# Designing an antibody against a helix-hairpin-helix protein

A lysine near the end of a helix marks this site on the helix-hairpin-helix domain-containing protein from Paraglaciecola. It offers a binder a positive charge, a long aliphatic stem and a backbone available for hydrogen bonding.

Target sequence: MMNKYTVAFLFSLSSLLFLPSFLHAAPVKNEASQVKTVKVNINTAHLEELILLPGIGAKKAQSIIEYRTKNGKFKSLNELTEVKGIGSKMLQKLEGRIKLN

Starting antibody Fv: VH: EVQLQESGPSLVKPSQTLSLTCSVTGDSITREANSWIRKFPGNKLEYMGYIDKFGDTEYHPSLKSRISITRDTSKNQYYLQLNSVTTEDTATYYCARGLLEYWGQGTSVTVSS VL: DIVLTQSPATLSVTPGDSVSLSCRASQSVYNRLHWYQQKSHESPRLLIKYASTRESGIPSRFSGSGSGTDFTLSINSVETEDFGMYFCQQTDKSPWTFGGGTKLEIK

A model of the two together, with the target as the first chain:
């Protein structure tokens, strides 16, 4: 299991002195679905980060890396559709989960 | 088939600007990233930087203050400028393309008084 | 910067020998490690990309293996045209860097 861009979720109890200062969030809190979105930077992410994206397996993740290596950094999210195996439908699934910078 | 060829001076004086041209045939320079690499005496290779298909550049941090890579898409050429050269910049300079599948022949540049 | 350390620095062999060249990265580069050959008075030539994928036109006696920090280029039954310099390169993190090279020479 490789590393992940997941921000830790924090909680609230007994330990008045050790409450996580940056987080907020409940147990598995009532707002879990609104937990901060950790977007994957498609210009810098490694294979293990890319395969966490919906619809992106090892082959597509490798294709993303190969594309940015041969062509330079992605300039727009739409440019992902030039990567083999990533079309408009897949791009829609990725919206909100990816970033360029 | 894609071919690259470097051109420019073989001798440059210290403190001057080294200017090289890479002429590309067989495909547009706007299809992939285009790079400059140099090989020092002693066989040490350094990736200097690239200009991507959109014209944006990335440079080796140690060169960032004095390097410029530009292009002219109508001539299908891209260029290296390296300002304020010293004898440490003596090397063979290569242009290359993509994941460096294509390399020019290289051009030897000596920086000397 | 990611440092790539190639060993040995020089490898003296007889044609027909099988050899392995090592490239070690100072931190994981995953599979973003590539191998180049440079013969005397020639430009580098891409042999292996992404650790193990042979570039088109490269003889099958060349193969690559490894991931993370440890990589190997293998040449099965060295031929006379194989003598020269071999470089590894990583493209995982900017700046892209090359190893110091291994010289393959005739014994």
């Amino acid at each position: 299991m490789m590393n992940k861009y997941t921000v830790a979720f924090l909680f609230s109890l007994s330990s008045l002195l050790f409450l996580p200062s940056f987080l907020h969030a409940a147990p598995v809190k009532n707002e879990a679905s609104q937990v901060k979105t950790v977007k994957v930077n498609i210009n810098t992410a490694h294979l293990e980060e890319l395969i966490l994206l919906p619809g992106i397996g090892a082959k597509k993740a490798q294709s993303i890396i190969e594309y940015r290596t041969k062509n330079g950094k992605f300039k727009s999210l739409n440019e992902l559709t030039e990567v083999k195996g990533i079309g408009s439908k897949m791009l829609q699934k990725l919206e909100g989960r990816i970033k360029l910078n | 088939e894609v071919q690259l060829q470097e051109s420019g001076p073989s001798l440059v004086k210290p403190s001057q600007t080294l200017s090289l041209t890479c002429s590309v045939t067989g495909d547009s320079i706007t299809r992939e990233a285009n790079s400059w690499i140099r090989k020092f005496p002693g066989n040490k290779l350094e990736y200097m930087g690239y200009i991507d298909k959109f014209g944006d550049t990335e440079y080796h941090p140690s060169l960032k203050s004095r390097i410029s890579i530009t292009r002219d898409t109508s001539k299908n050429q891209y260029y290296l400028q390296l300002n304020s050269v010293t004898t440490e910049d003596t090397a063979t300079y290569y242009c290359a393309r993509g994941l460096l599948e294509y390399w020019g022949q290289g051009t030897s540049v000596t920086v000397s008084s | 910067d990611i440092v790539l350390t190639q060993s040995p620095a020089t490898l003296s062999v007889t044609p027909g020998d099988s050899v392995s060249l090592s490239c070690r990265a100072s931190q994981s580069v995953y599979n973003r490690l590539h191998w180049y050959q440079q013969k005397s008075h020639e430009s580098p030539r891409l042999l292996i990309k992404y650790a193990s994928t042979r570039e088109s036109g490269i003889p099958s006696r060349f193969s690559g293996s490894g991931s993370g920090t440890d990589f190997t280029l293998s040449i099965n039954s060295v031929e006379t045209e194989d003598f020269g310099m071999y470089f590894c390169q990583q493209t995982d993190k900017s700046p892209w860097t090359f190893g110091g090279g291994t010289k393959l020479e005739i014994k």

All structures and binding effects here come from computer modelling and scoring, with none measured. Residues are numbered sequentially along each chain, without an antibody numbering scheme.

The lysine is target K70. At the start, heavy-chain E32 and E101 pair with its charge, and heavy-chain A33 makes a backbone hydrogen bond with it. CDR-H2 covers the following target loop, which carries K73 and K75, while the light chain meets the target helix from Q62 to T69 and reaches target H46 and E48.

## The helix end and the loop beyond it

Trial 1 combines heavy-chain R31G and E58V, and is predicted to be deleterious. Before the edits, R31 in CDR-H1 only grazes target N71, while E58 in CDR-H2 forms a salt bridge with target K73. Valine cannot pair with that charge, a plausible cost, but the variant has no reliable modelled pose and the edits cannot be separated. The starting design stays.

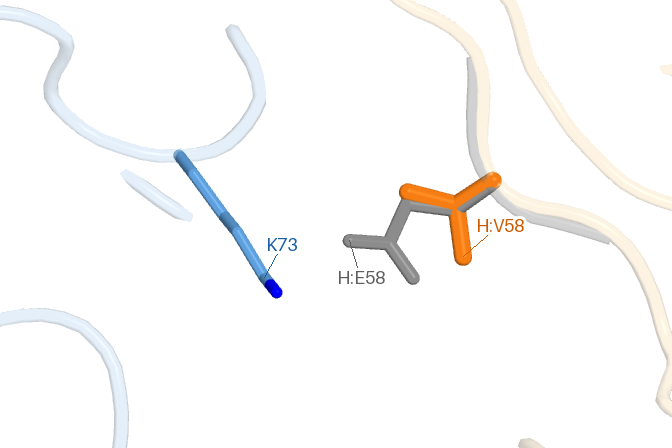
Heavy-chain E58V is laid onto the earlier pose near target K73, with the old side chain gray, the new one orange and the target blue. These views use one predicted model apiece and draw its polar contacts as dashes; the text goes by what most predictions agree on, which may be fewer bonds.

Trial 2, light-chain W96R in CDR-L3, is expected to enhance affinity. Tryptophan rests against target T69, whereas arginine hydrogen-bonds to its backbone. Carbonyls near a helix end often lack partners, which may explain why a flexible donor suits this spot. Light-chain T91 also gains contact with target T69, although the heavy chain loses some packing and the salt bridge from its D56 to target K75. The edit is carried forward.

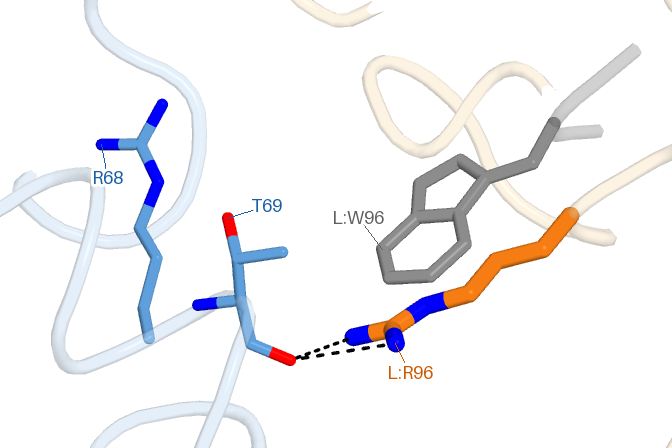
Light-chain W96R is shown with target R68 and T69.

Trial 3 makes heavy-chain A33S in CDR-H1, and is predicted to diminish binding sharply. Alanine bonds backbone to backbone with target K70 and lies against target N71. Serine could in principle keep that bond, so its hydroxyl may be unwelcome in a close-packed spot, though the variant cannot be placed with confidence. The edit is dropped.

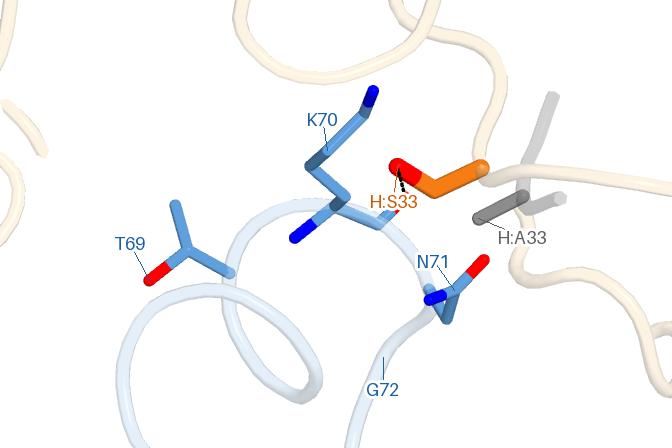
Heavy-chain A33S appears beside target T69, K70, N71 and G72.

Trial 4 brings together heavy-chain Y50R, G98Y and L99Q, and is far inferior by the score. In the best design so far, heavy-chain Y50 lies against target G72 and bonds to the backbone of target K73, while G98 and L99 in CDR-H3 skim target T69 and K70. No dependable pose emerges for the variant. Crowding, or added positive charge near the target's lysines, could be responsible. None of the edits is kept.

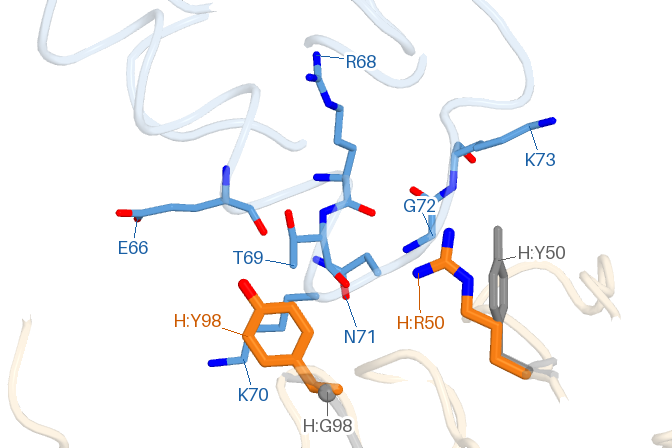
Heavy-chain Y50R and G98Y are laid onto the earlier pose near target T69, K70, G72 and K73.

## The helix face and its flanks

Trial 5 pairs heavy-chain F54Y with light-chain R32Q, and is predicted to boost binding greatly. In CDR-H2, tyrosine keeps the ring contact with target E79 and adds a hydrogen bond to target E82. In CDR-L1, glutamine keeps the contact with target I65 while removing a positive charge close to target R68. The new bond, the relief of repulsion or both may account for the gain. Both edits join the best design so far.

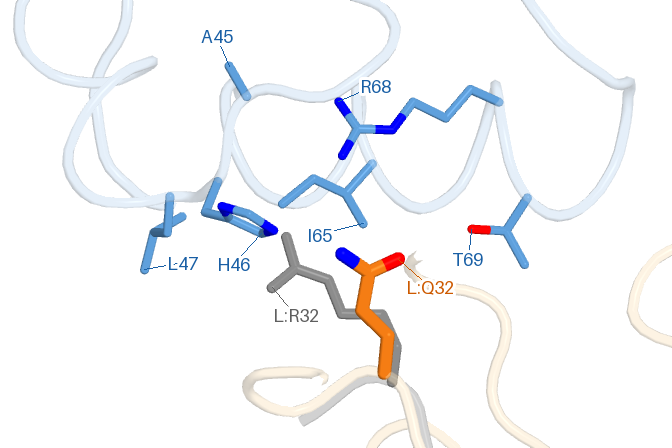
Light-chain R32Q is shown among target H46, I65, R68 and T69.

Trial 6, heavy-chain G98R, is expected to reduce affinity. Where glycine hardly reaches the target, arginine bonds to the backbone of target T69 and leans on target K70, and CDR-H2 gains contacts too. These additions do not explain the result. Since tyrosine here also belongs to an inferior variant, the loop may need glycine's small size or flexibility. Glycine stays.

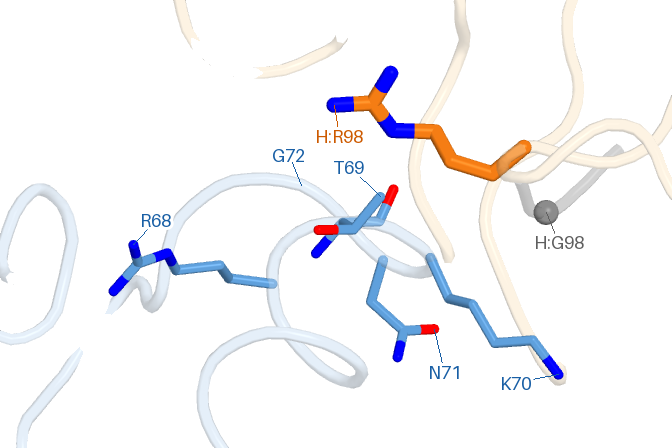
Heavy-chain G98R is drawn with the target stretch from R68 to G72.

In trial 7, light-chain Y30R and Y50G are predicted to be strongly deleterious. Arginine in CDR-L1 preserves tyrosine's contact with target H46 and adds a hydrogen bond to it. Glycine in CDR-L2 gives up the ring that lies against target E66, and heavy-chain Y50 loses its bond to target K73. The missing ring is a likely cost, though the pair does not isolate it. Neither edit is retained.

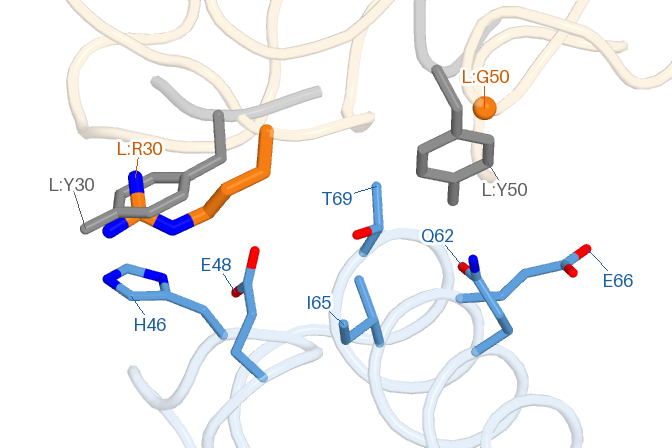
Light-chain Y30R and Y50G appear with target H46, E48, Q62, I65 and E66.

Trial 8, heavy-chain D56E with light-chain Y50H, is inferior by the score. Each replacement keeps its predecessor's contact, glutamate with target K75 and histidine with target E66. Light-chain K49 even gains a salt bridge to target E66, so the contacts offer no clear explanation. Histidine's smaller, more polar ring may cover the helix less well. Both edits are set aside.

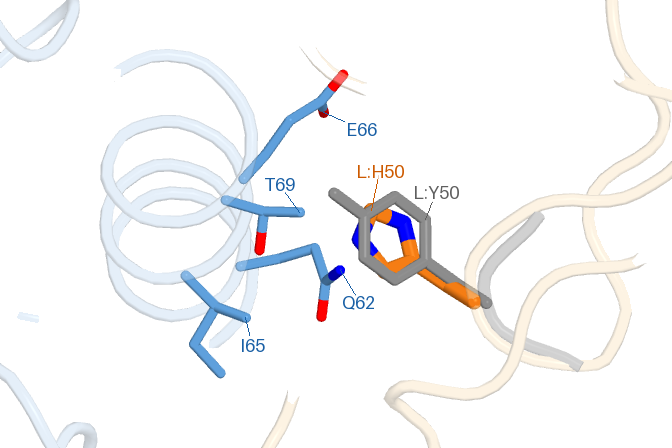
Light-chain Y50H is shown beside target Q62, I65, E66 and T69.

## The centre and edges of the site

Trial 9 introduces heavy-chain A33L and Y54S with light-chain Y30S, and is expected to enhance affinity substantially. Leucine keeps the backbone bond to target K70 and the contact with target N71, and now packs against K70 as well. Light-chain S30 stays against target H46 and adds a hydrogen bond to target E48. Heavy-chain S54 gives up tyrosine's contacts with target E79 and E82, suggesting that these are dispensable here.

Elsewhere, heavy-chain D56 regains its salt bridge to target K75 and light-chain N31 bonds to target Q62, while heavy-chain Y50 loses its loop contacts and heavy-chain K53 its bridge to target E82. Closer packing around target K70 and the bond to target E48 are plausible gains, but no single edit can take the credit. All three are carried forward.

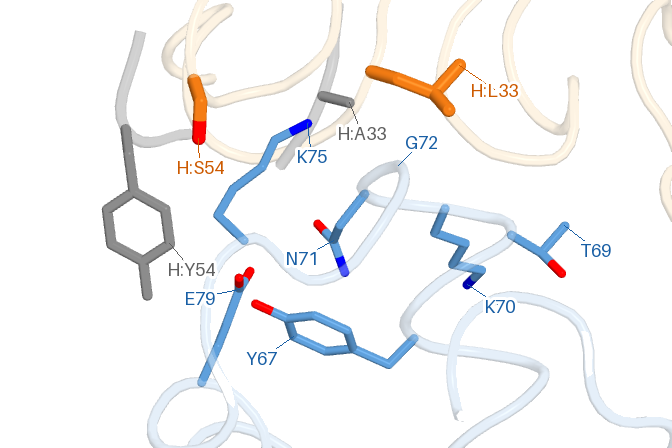
Heavy-chain A33L and Y54S are drawn with target K70, N71, K75 and E79.

Trial 10, light-chain Y50N, is predicted to diminish binding severely. Tyrosine now spans target I65 and E66, whereas asparagine only brushes target Q62 and E66. Light-chain K49 gains a salt bridge to target E66 but also approaches the like charge of target K70. This single edit, consistent with the glycine and histidine variants, suggests that the helix face favors a broad aromatic ring. Tyrosine stays.

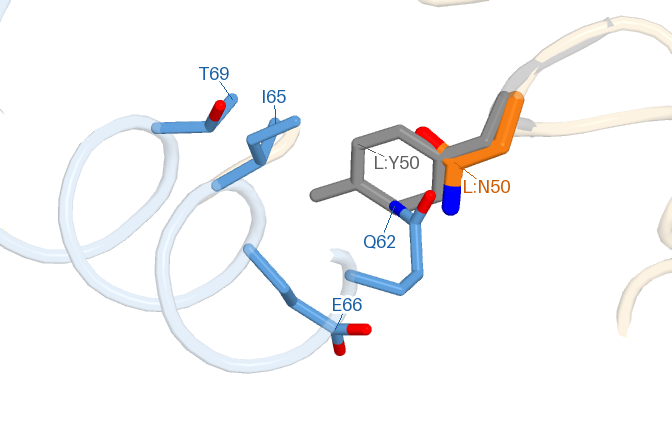
Light-chain Y50N appears next to target Q62, I65, E66 and T69.

Trial 11 makes light-chain S28N in CDR-L1, and is predicted to be neutral. Asparagine settles against target H46, which serine scarcely reaches, and heavy-chain K53 recovers its salt bridge to target E82. Such peripheral contacts may only just repay the cost of displacing water. The best design so far is unchanged.

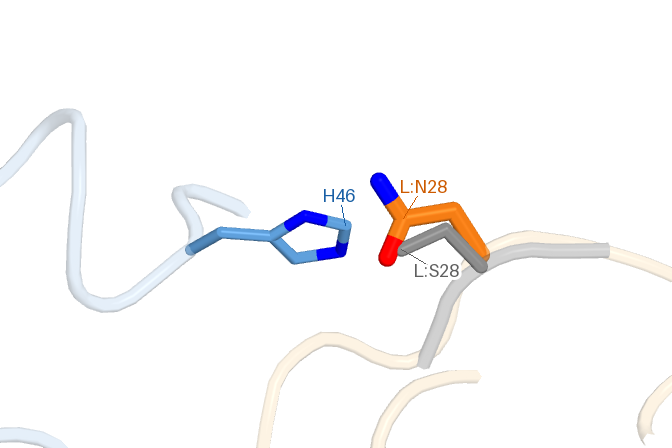
Light-chain S28N is shown with target H46.

Trial 12, heavy-chain K53T in CDR-H2, is expected to reduce affinity greatly. Lysine hydrogen-bonds to target Y67 and lies along target N71. Threonine keeps contact with N71 and bonds to its backbone, but loses Y67. Packing also lapses between heavy-chain E32 and target K70, and between heavy-chain L33 and target N71. Lysine's reach seems to matter more than the added backbone bonds, and lysine is retained.

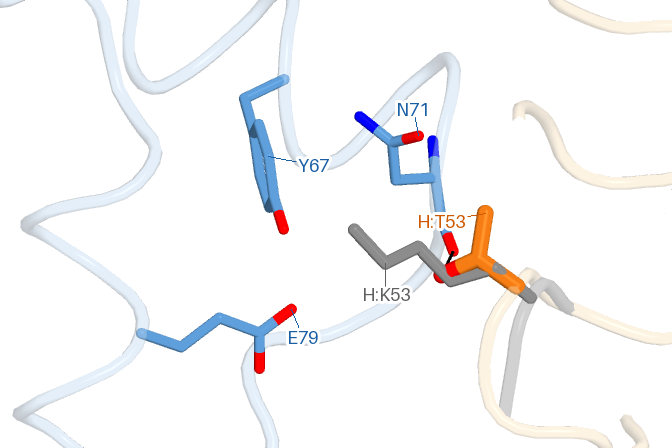
Heavy-chain K53T is drawn beside target Y67, N71 and E79.

## Where CDR-L1 and CDR-H1 meet the target

Trial 13 combines light-chain S30Y and Q32E, and is inferior by the score. Tyrosine still touches target H46 but forfeits serine's bond to target E48. Glutamate stays against target I65 and adds a salt bridge to target R68. Meanwhile, heavy-chain E32 loses its packing with target K70, heavy-chain E58 its bridge to target K73, and light-chain Y50 its contact with target I65. These losses apparently outweigh the new charge pair, and neither edit is kept.

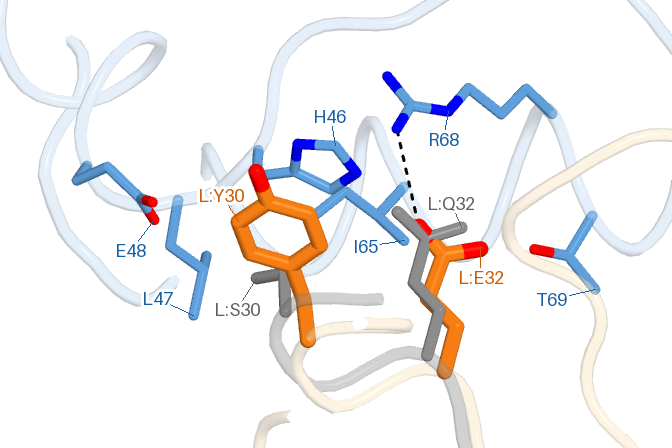
Light-chain Q32E and S30Y appear with target H46, E48, I65 and R68.

In trial 14, heavy-chain L99G with light-chain S30Y and Q32D is predicted to be deleterious. Glycine surrenders most of leucine's contact with target K70, tyrosine again lacks the bond to target E48, and the short aspartate hardly reaches target I65. The same contacts elsewhere disappear as in trial 13. Thinner packing is a reasonable explanation, but both trials contain S30Y, so neither isolates the effect of an acid at light-chain position 32. The edits are dropped.

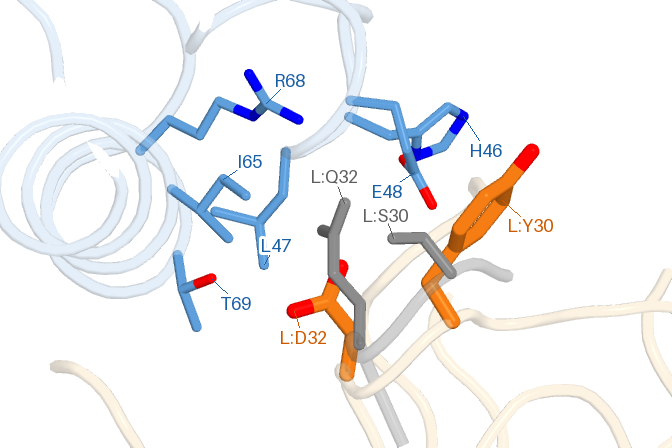
Light-chain S30Y and Q32D are shown near target H46, E48, I65 and R68.

Trial 15 pairs heavy-chain L33P with light-chain S30G, and is predicted to diminish binding sharply. Proline still sits against target K70 and N71, but it has no amide hydrogen, and the backbone bond to K70 disappears. Glycine loses the bond to target E48 and most contact with target H46. Heavy-chain K53 also releases target Y67. The lost hydrogen bonds probably cost more than is recovered by new contacts, such as a salt bridge from heavy-chain E32 to target K70. Neither edit is adopted.

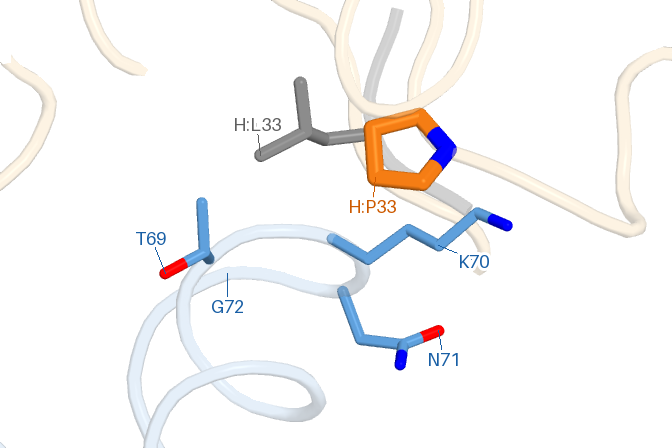
Heavy-chain L33P is drawn with target T69, K70, N71 and G72.

## The whole interface

The best design overall comes from trial 9 and is far superior to the start by the score, with a confidently predicted interface. It carries heavy-chain A33L and F54S and light-chain Y30S, R32Q and W96R.

Final design: VH: EVQLQESGPSLVKPSQTLSLTCSVTGDSITRELNSWIRKFPGNKLEYMGYIDKSGDTEYHPSLKSRISITRDTSKNQYYLQLNSVTTEDTATYYCARGLLEYWGQGTSVTVSS VL: DIVLTQSPATLSVTPGDSVSLSCRASQSVSNQLHWYQQKSHESPRLLIKYASTRESGIPSRFSGSGSGTDFTLSINSVETEDFGMYFCQQTDKSPRTFGGGTKLEIK

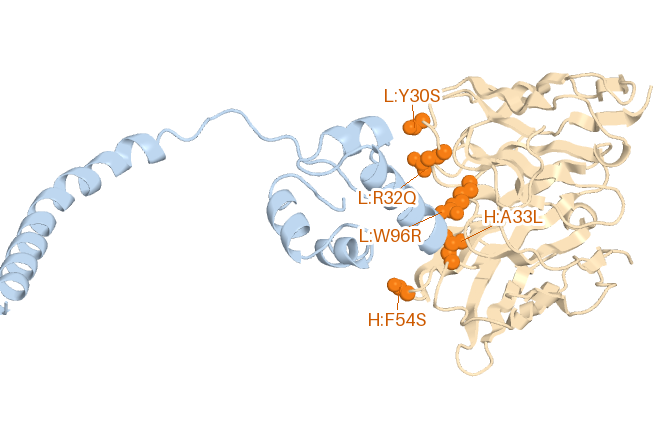
The final complex shows the target in pale blue and the binder in pale orange, with side chains that differ from the start as orange spheres.

The predictions favor a binder that encloses the target's helix end at T69, K70 and N71. That means a nonpolar residue with a free backbone amide, such as leucine, at heavy-chain position 33, lysine at heavy-chain 53 to reach target Y67, and arginine at light-chain 96 to meet the backbone of target T69. Heavy-chain acids D52, D56, E58 and E101 complement target lysines K70, K73 and K75.

Along the helix face, the predictions favor tyrosine at light-chain 50 over target I65 and E66. Combined edits also point, less firmly, to neutral glutamine at light-chain 32 and a small hydrogen-bonding serine at light-chain 30. They disfavor serine or proline at heavy-chain 33, bulk at heavy-chain 98, and smaller side chains at heavy-chain 53 or light-chain 50, even when the exchange brings a new hydrogen bond or salt bridge.